# Reshaping a Minibinder for a Winged Helix-Turn-Helix Regulator

Our target is a winged helix-turn-helix transcriptional regulator from Streptomyces.

Target sequence: MLRTYSDEELLKQPVGYWTGVARELVVGSINDTLGTMGIRQPQWWVLNLINRSDDGLTRAELPAGLRHHVDSSVTDSVADDLTGRGWLAEGRDQRLRLTEEGSAALATLWERVPQTLARIRAGFSDAEYVQLINLLRRVVDNLDGHSDLD

Starting minibinder: SVWQKLSEETREIYEEQFRKVFERHGLSESDLREFIDGLDTGDSEIISKYADMYNEVMDMYLP

Co-folded model of the target and the binder:
């Protein structure tokens, strides 16, 4: 149950505290979810990248395909980890593809990640969520950060 | 495919997100049904036809 405060009380609150706590809890919740399958975000990103590919990807194709800036040493380590788990297999064409076990693991995460994201925004209308994101983008822009969506 | 392994409850959750994205792009309910049928059967040509909408929904879940 979210306690209410006056506007005067809220105007005194430091944005740095609230963005810090919110970030830690959001990232922590996502990592906890991925951790139920023994992985972290780079594995999650690579699994989904390979899953959306037409017929698998080579290791060389992994860094360029990720939205997050991840170099080839990280993606090679991730490919090794996922192959070692038996979730990926490398064909004779050097393409990494999901195994049956990997597809099942990814399906489990596709069930769990949306639940975590739903908890994060629980009780928000779409309008409230859009406003939150735009206000955060304004703070980023005020501080000469990258406020554009790409 | 990962989609074919999902529970019905989970597929309904994703389908609702796809419906919202299809509507924003001016696509019809019949377009959405074609896409979902493609996911259900693993029809790569149909899935590729709607790749932009597929990727938009999936990117919401890749924090």
């Amino acid at each position: 149950m979210l306690r209410t405060y006056s506007d005067e009380e809220l105007l005194k609150q430091p944005v740095g505290y609230w963005t810090g706590v919110a970030r830690e809890l959001v990232v922590g919740s996502i990592n906890d979810t991925l951790g139920t399958m023994g992985i972290r975000q780079p594995q999650w990103w690579v699994l989904n990248l390979i899953n959306r590919s037409d017929d698998g990807l080579t290791r060389a194709e992994l860094p360029a395909g990720l939205r997050h800036h991840v170099d080839s040493s990280v993606t090679d380590s991730v490919a090794d980890d996922l192959t070692g788990r038996g979730w990926l297999a490398e064909g004779r064409d050097q393409r990494l593809r999901l195994t049956e076990e990997g597809s099942a693991a990814l399906a489990t995460l596709w069930e769990r990640v949306p639940q975590t994201l739903a908890r994060i925004r629980a009780g928000f209308s779409d309008a409230e969520y859009v406003q939150l994101i735009n206000l955060l983008r304004r703070v980023v822009d005020n501080l000469d950060g990258h406020s554009d969506l790409d | 495919s990962v989609w074919q392994k999902l529970s019905e409850e989970t597929r309904e959750i994703y389908e609702e997100q796809f419906r919202k994205v299809f509507e924003r792009h001016g696509l019809s309910e019949s377009d959405l049904r074609e896409f979902i049928d493609g996911l259900d059967t693993g029809d790569s040509e149909i899935i590729s036809k709607y790749a932009d909408m597929y990727n938009e929904v999936m990117d919401m879940y890749l924090p």

Nothing here is measured experimentally; structures and binding effects alike are computational predictions.

## Trial 1: S7N

When S7N is applied to the binder, its predicted hold on the target should stay about the same. Serine at this loop position only grazes the target's E111, and so does asparagine, another small polar side chain. We keep the starting design.

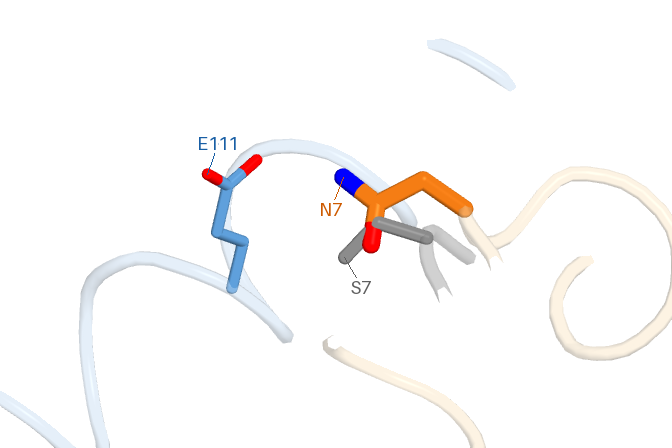
S7N beside the target's E111, with the old side chain gray, the new one orange and the target blue. Throughout, dashed lines are the polar contacts of just the one model drawn; the text goes by what most predictions agree on, which may be fewer bonds.

## Trial 2: T10I, N55E, M60T

For this variant, we'd expect weaker binding than the starting design's. In helix 3, the binder's E55 forms a salt bridge with the target's R52, but its D59 loses one, so the added charge seems merely to relocate an interaction. Binder position 10 still rests against the target's E111, and position 60 stays peripheral. We can't single out a culprit, and we keep none of the three.

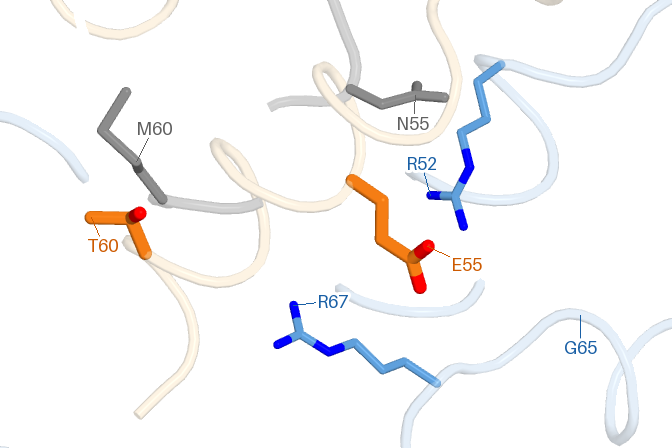
N55E and M60T, with the target's R52, G65 and R67.

## Trial 3: L6Y, Y61D

The L6Y, Y61D variant may well bind far less tightly, the prediction suggests. No reliable pose emerges, so we reason from the old contacts: binder L6 lies against the target's A107 and W110, and binder Y61 against the target's P114 and L117. Tyrosine could crowd the first patch, or aspartate's charge could be unwelcome on the second. We drop both.

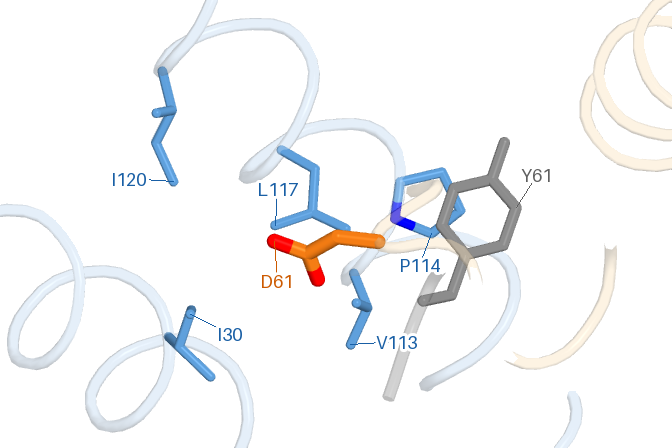
Y61D laid onto the earlier design's pose, near the target's V113, P114 and L117.

## Trial 4: D52E

Here's the takeaway for D52E: predicted binding holds roughly steady. Neither acidic side chain makes lasting contact from this spot in helix 3. The binder's K5 picks up the target's A107, to no evident benefit, and we stay with the starting design.

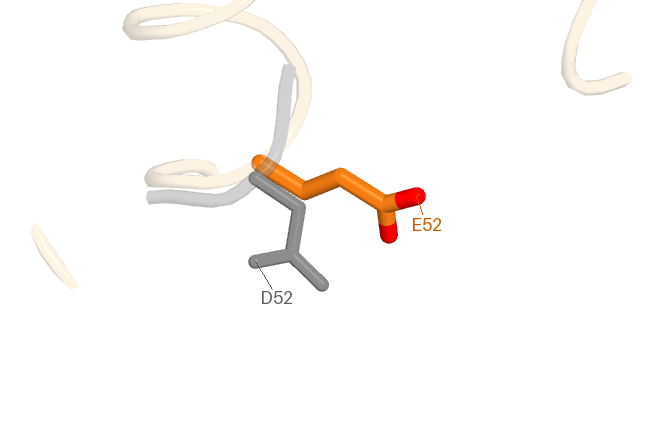
D52E, with no target residue close enough to draw.

## Trial 5: Y61I, L62I

The Y61I, L62I form is predicted to grip about as tightly as the starting design. Binder position 61 trades the target's L117 for W110 and loses its backbone hydrogen bond to W44, while position 62 gains one to the target's R67. Both remain hydrophobic, and the exchanges may cancel. Neither goes forward.

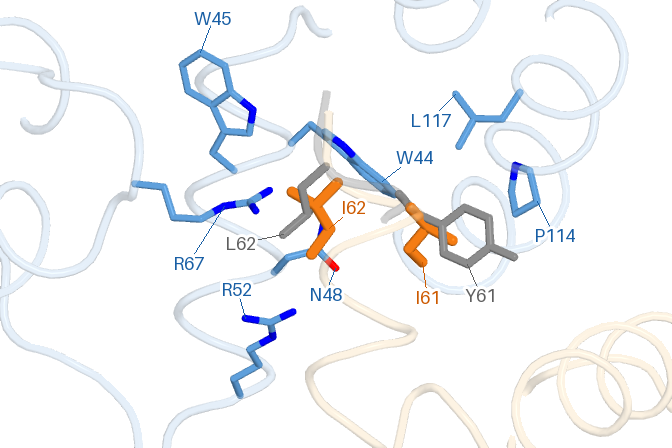
Y61I and L62I among the target's W44, N48, R67, P114 and L117.

## Trial 6: P63V

When P63V is applied, modelled binding should strengthen. The binder's last residue still touches the target's I30, with backbone hydrogen bonds to Q41 and W45. Valine adds packing against the target's L117 and a backbone bond to W44. Removing proline's ring plausibly lets the tail settle into this largely hydrophobic site. This becomes the best design so far.

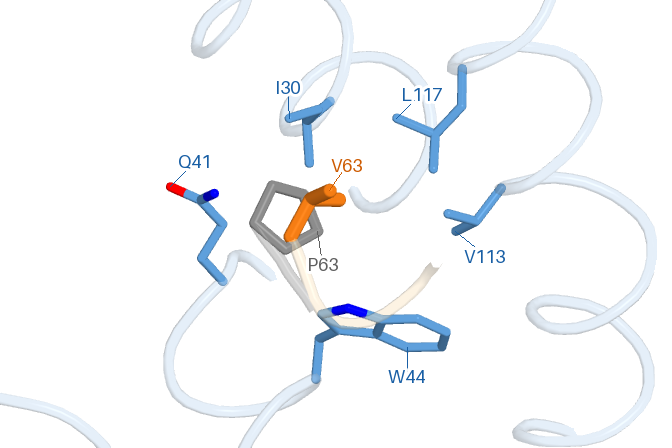
P63V with the target's I30, Q41, W44 and L117.

## Trial 7: Y61Q, L62A, V63A

For this variant, we'd expect stronger binding than the best design so far offers. The local contacts don't explain it: all three new residues only skim the target, and binder D59 loses its salt bridge to target R52.

But the pose shifts. The binder's W3 and K5 gain packing against the target's W110 and A107, and binder S7 hydrogen-bonds to target E111. Those gains may outweigh the looser tail. We carry all three substitutions forward.

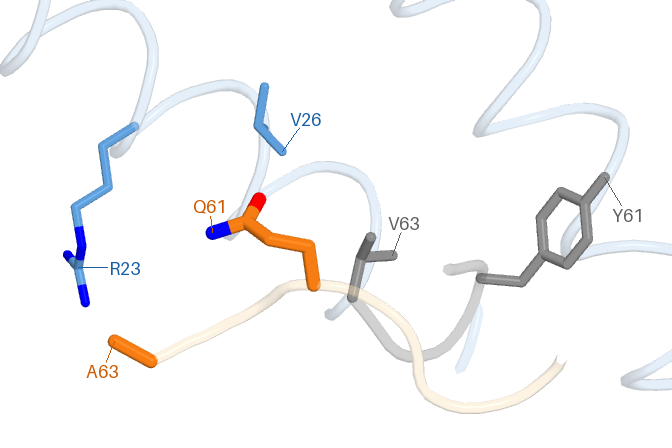
V63A and Y61Q near the target's R23 and V26, with the old binder laid onto the new pose.

## Trial 8: A51W, A63Y

By prediction, the A51W, A63Y variant may well bind far less tightly. Binder Y63 reaches the target's I30, L117 and Q41, and binder W51 meets target R52, as alanine does. However, the binder's I47 and S48 come away from the target's R52, S53 and D54. Perhaps the added bulk levers helix 3 off that surface. We discard the pair.

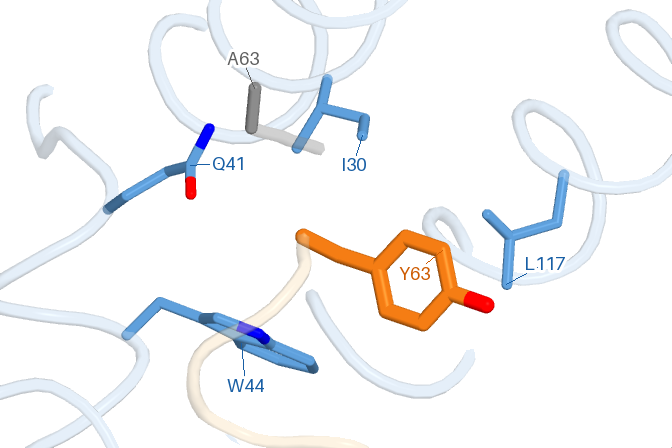
A63Y near the target's I30, Q41 and L117, with the old binder laid onto the new pose.

## Trial 9: A51K, A62M

The takeaway for A51K with A62M: computed binding improves. Where alanine hardly reaches, flexible methionine nestles among the target's I30, L34, Q41, W44 and V113. Binder K51 keeps contact with target R52, and the binder's S44 and E45 gain hydrogen bonds to the target's D55 and D54. Filling a mostly hydrophobic pocket is an appealing explanation, though neither substitution is tested alone. Both join the best design so far.

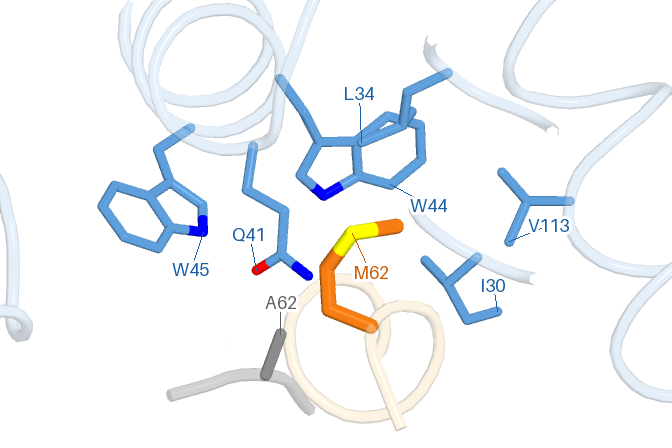
A62M among the target's I30, L34, W44 and V113, with the old binder laid onto the new pose.

## Trial 10: S48K, Y54F, Q61Y

This form is predicted to grip less tightly than the best design so far. Lacking a hydroxyl, binder F54 loses the hydrogen bonds to the target's N48 and N51, while binder K48 only brushes target D54. The binder's W3 and S7 also let go of the target's W110 and E111. New interactions, including binder Y61's backbone bond to target W44, apparently can't compensate. We set these aside.

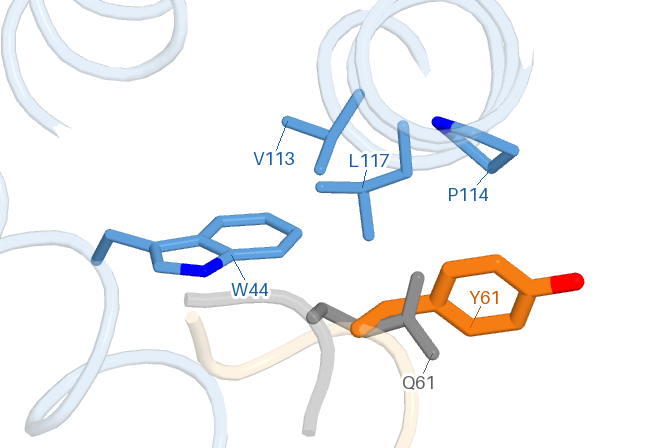
Q61Y with the target's W44, V113, P114 and L117.

## Trial 11: E8P, K51A, Q61Y

With these three applied, predicted binding should weaken sharply. Binder position 8 makes no lasting contact, but proline may disturb the start of helix 1: the neighbouring S7 and T10 lose hydrogen bonds to the target's E111. Binder A51 leaves target R52, and position 61 trades packing on the target's W44 and V113 for P114. Any of these could contribute, and none is kept.

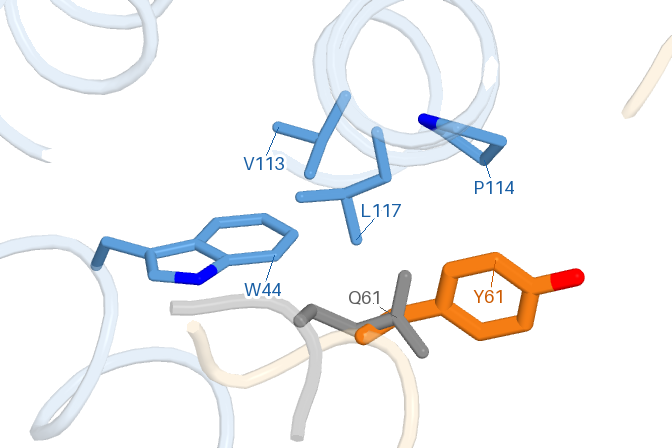
Q61Y in this variant, beside the target's W44, V113, P114 and L117.

## Trial 12: K5H, I47V

For the K5H, I47V variant, we'd expect much weaker binding. Histidine, shorter than lysine and mostly neutral, replaces the salt bridge to the target's E100 with a hydrogen bond and misses A107. Valine, one carbon smaller than isoleucine, loses the target's R52. The pose shifts too, possibly because two separate footholds loosen together. We retain the binder's K5 and I47.

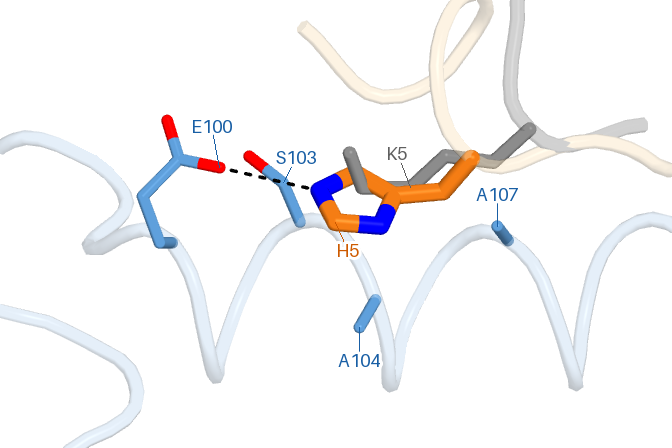
K5H with the target's E100, S103, A104 and A107.

## Trial 13: N55K

Taken alone, the N55K variant may well match the best design so far in predicted binding. Lysine still leans on the target's R52, without asparagine's hydrogen bond, so that bond seems dispensable. Binder D59 meanwhile exchanges a salt bridge with target R67 for a hydrogen bond to target H69. We keep the asparagine.

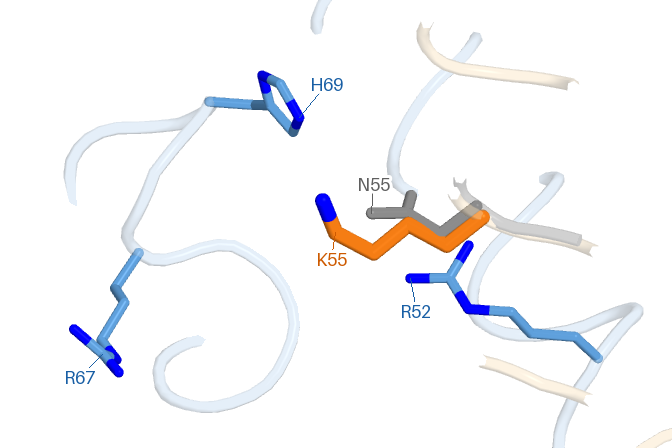
N55K near the target's R52, R67 and H69.

## Trial 14: L6F, S48A, Y54R

Here's the takeaway for this trio: predicted binding deteriorates badly. Binder F6 keeps leucine's partners, but A48 loses the target's S53 and D54. Binder R54 gives up tyrosine's hydrogen bonds and its packing against the target's W110, and brings a positive charge near the target's R52. That looks costly, although the trial doesn't isolate it. We drop all three.

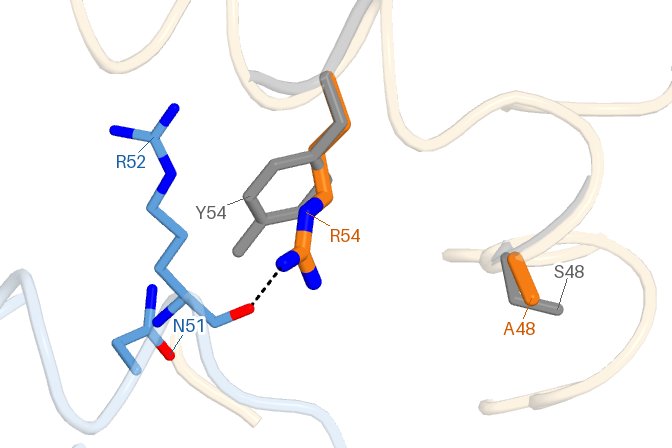
Y54R and S48A near the target's N51 and R52, with the old binder laid onto the new pose.

## Trial 15: K5F, S48Q, D59M

This form is computed to grip far less tightly. Uncharged residues at binder positions 5 and 59 remove salt bridges to the target's E100 and R67, and binder Q48 scarcely meets target D54. The pose shifts, and extra packing by the binder's M58 and M62 seems a poor exchange. Nothing carries forward.

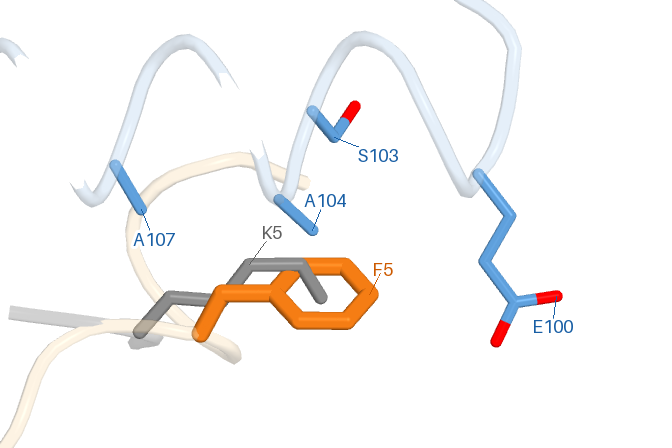
K5F with the target's E100, S103, A104 and A107.

## Trial 16: V2Y

When V2Y is applied, modelled binding should weaken greatly. Tyrosine keeps valine's partners, the target's S103, L106, A107 and W110, and even hydrogen-bonds to N51. Yet binder K5 loses its salt bridge to the target's E100 and its packing against S103 and A104. The larger ring probably displaces the binder's opening loop, so valine stays.

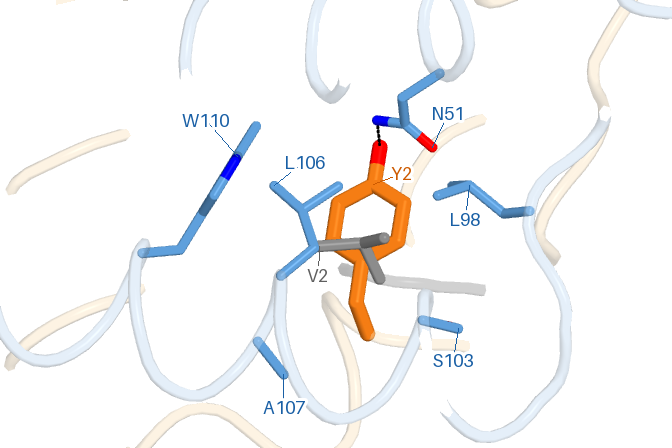
V2Y among the target's N51, S103, L106, A107 and W110.

## What this target wants

The overall best comes from trial 9. It carries A51K, Y61Q, L62M and P63A relative to the start, and is predicted to bind far better, with a confidently modelled interface.

Final sequence: SVWQKLSEETREIYEEQFRKVFERHGLSESDLREFIDGLDTGDSEIISKYKDMYNEVMDMQMA

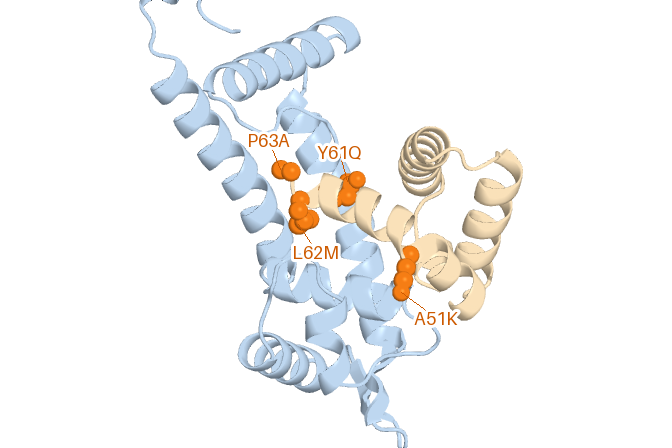
The final complex, with the target pale blue, the binder pale orange and side chains that differ from the start as orange spheres.

At the binder's front end, the predictions favor compact V2, with W3, L6 and Y14, around the target's W110. They favor lysine at binder position 5 for the target's E100, and hydroxyls at 7 and 10 for its E111. Several variants with weaker predicted binding lose the binder's W3 and S7 contacts together.

Along helix 3, they favor binder I47 and K51 against the target's R52, and a small polar serine at 48 beside the target's S53 and D54. Binder position 54 suits tyrosine, whose ring meets the target's W110 while it hydrogen-bonds to N48 and N51.

At the tail, the favored combination is binder M58 against the target's W44 and W110, binder D59 paired with target R67, and methionine at 62 in the target's I30, L34 and V113 pocket, flanked by glutamine and alanine.

The clearest warning is against bulk at binder position 2. Combined substitutions also argue, less directly, against removing the charge at 5, proline at 8, replacing tyrosine at 54, aspartate at 61, and large aromatics at 51 and 63 together. Above all, the predictions favor side chains that let the opening loop and helix 3 sit on the target at the same time.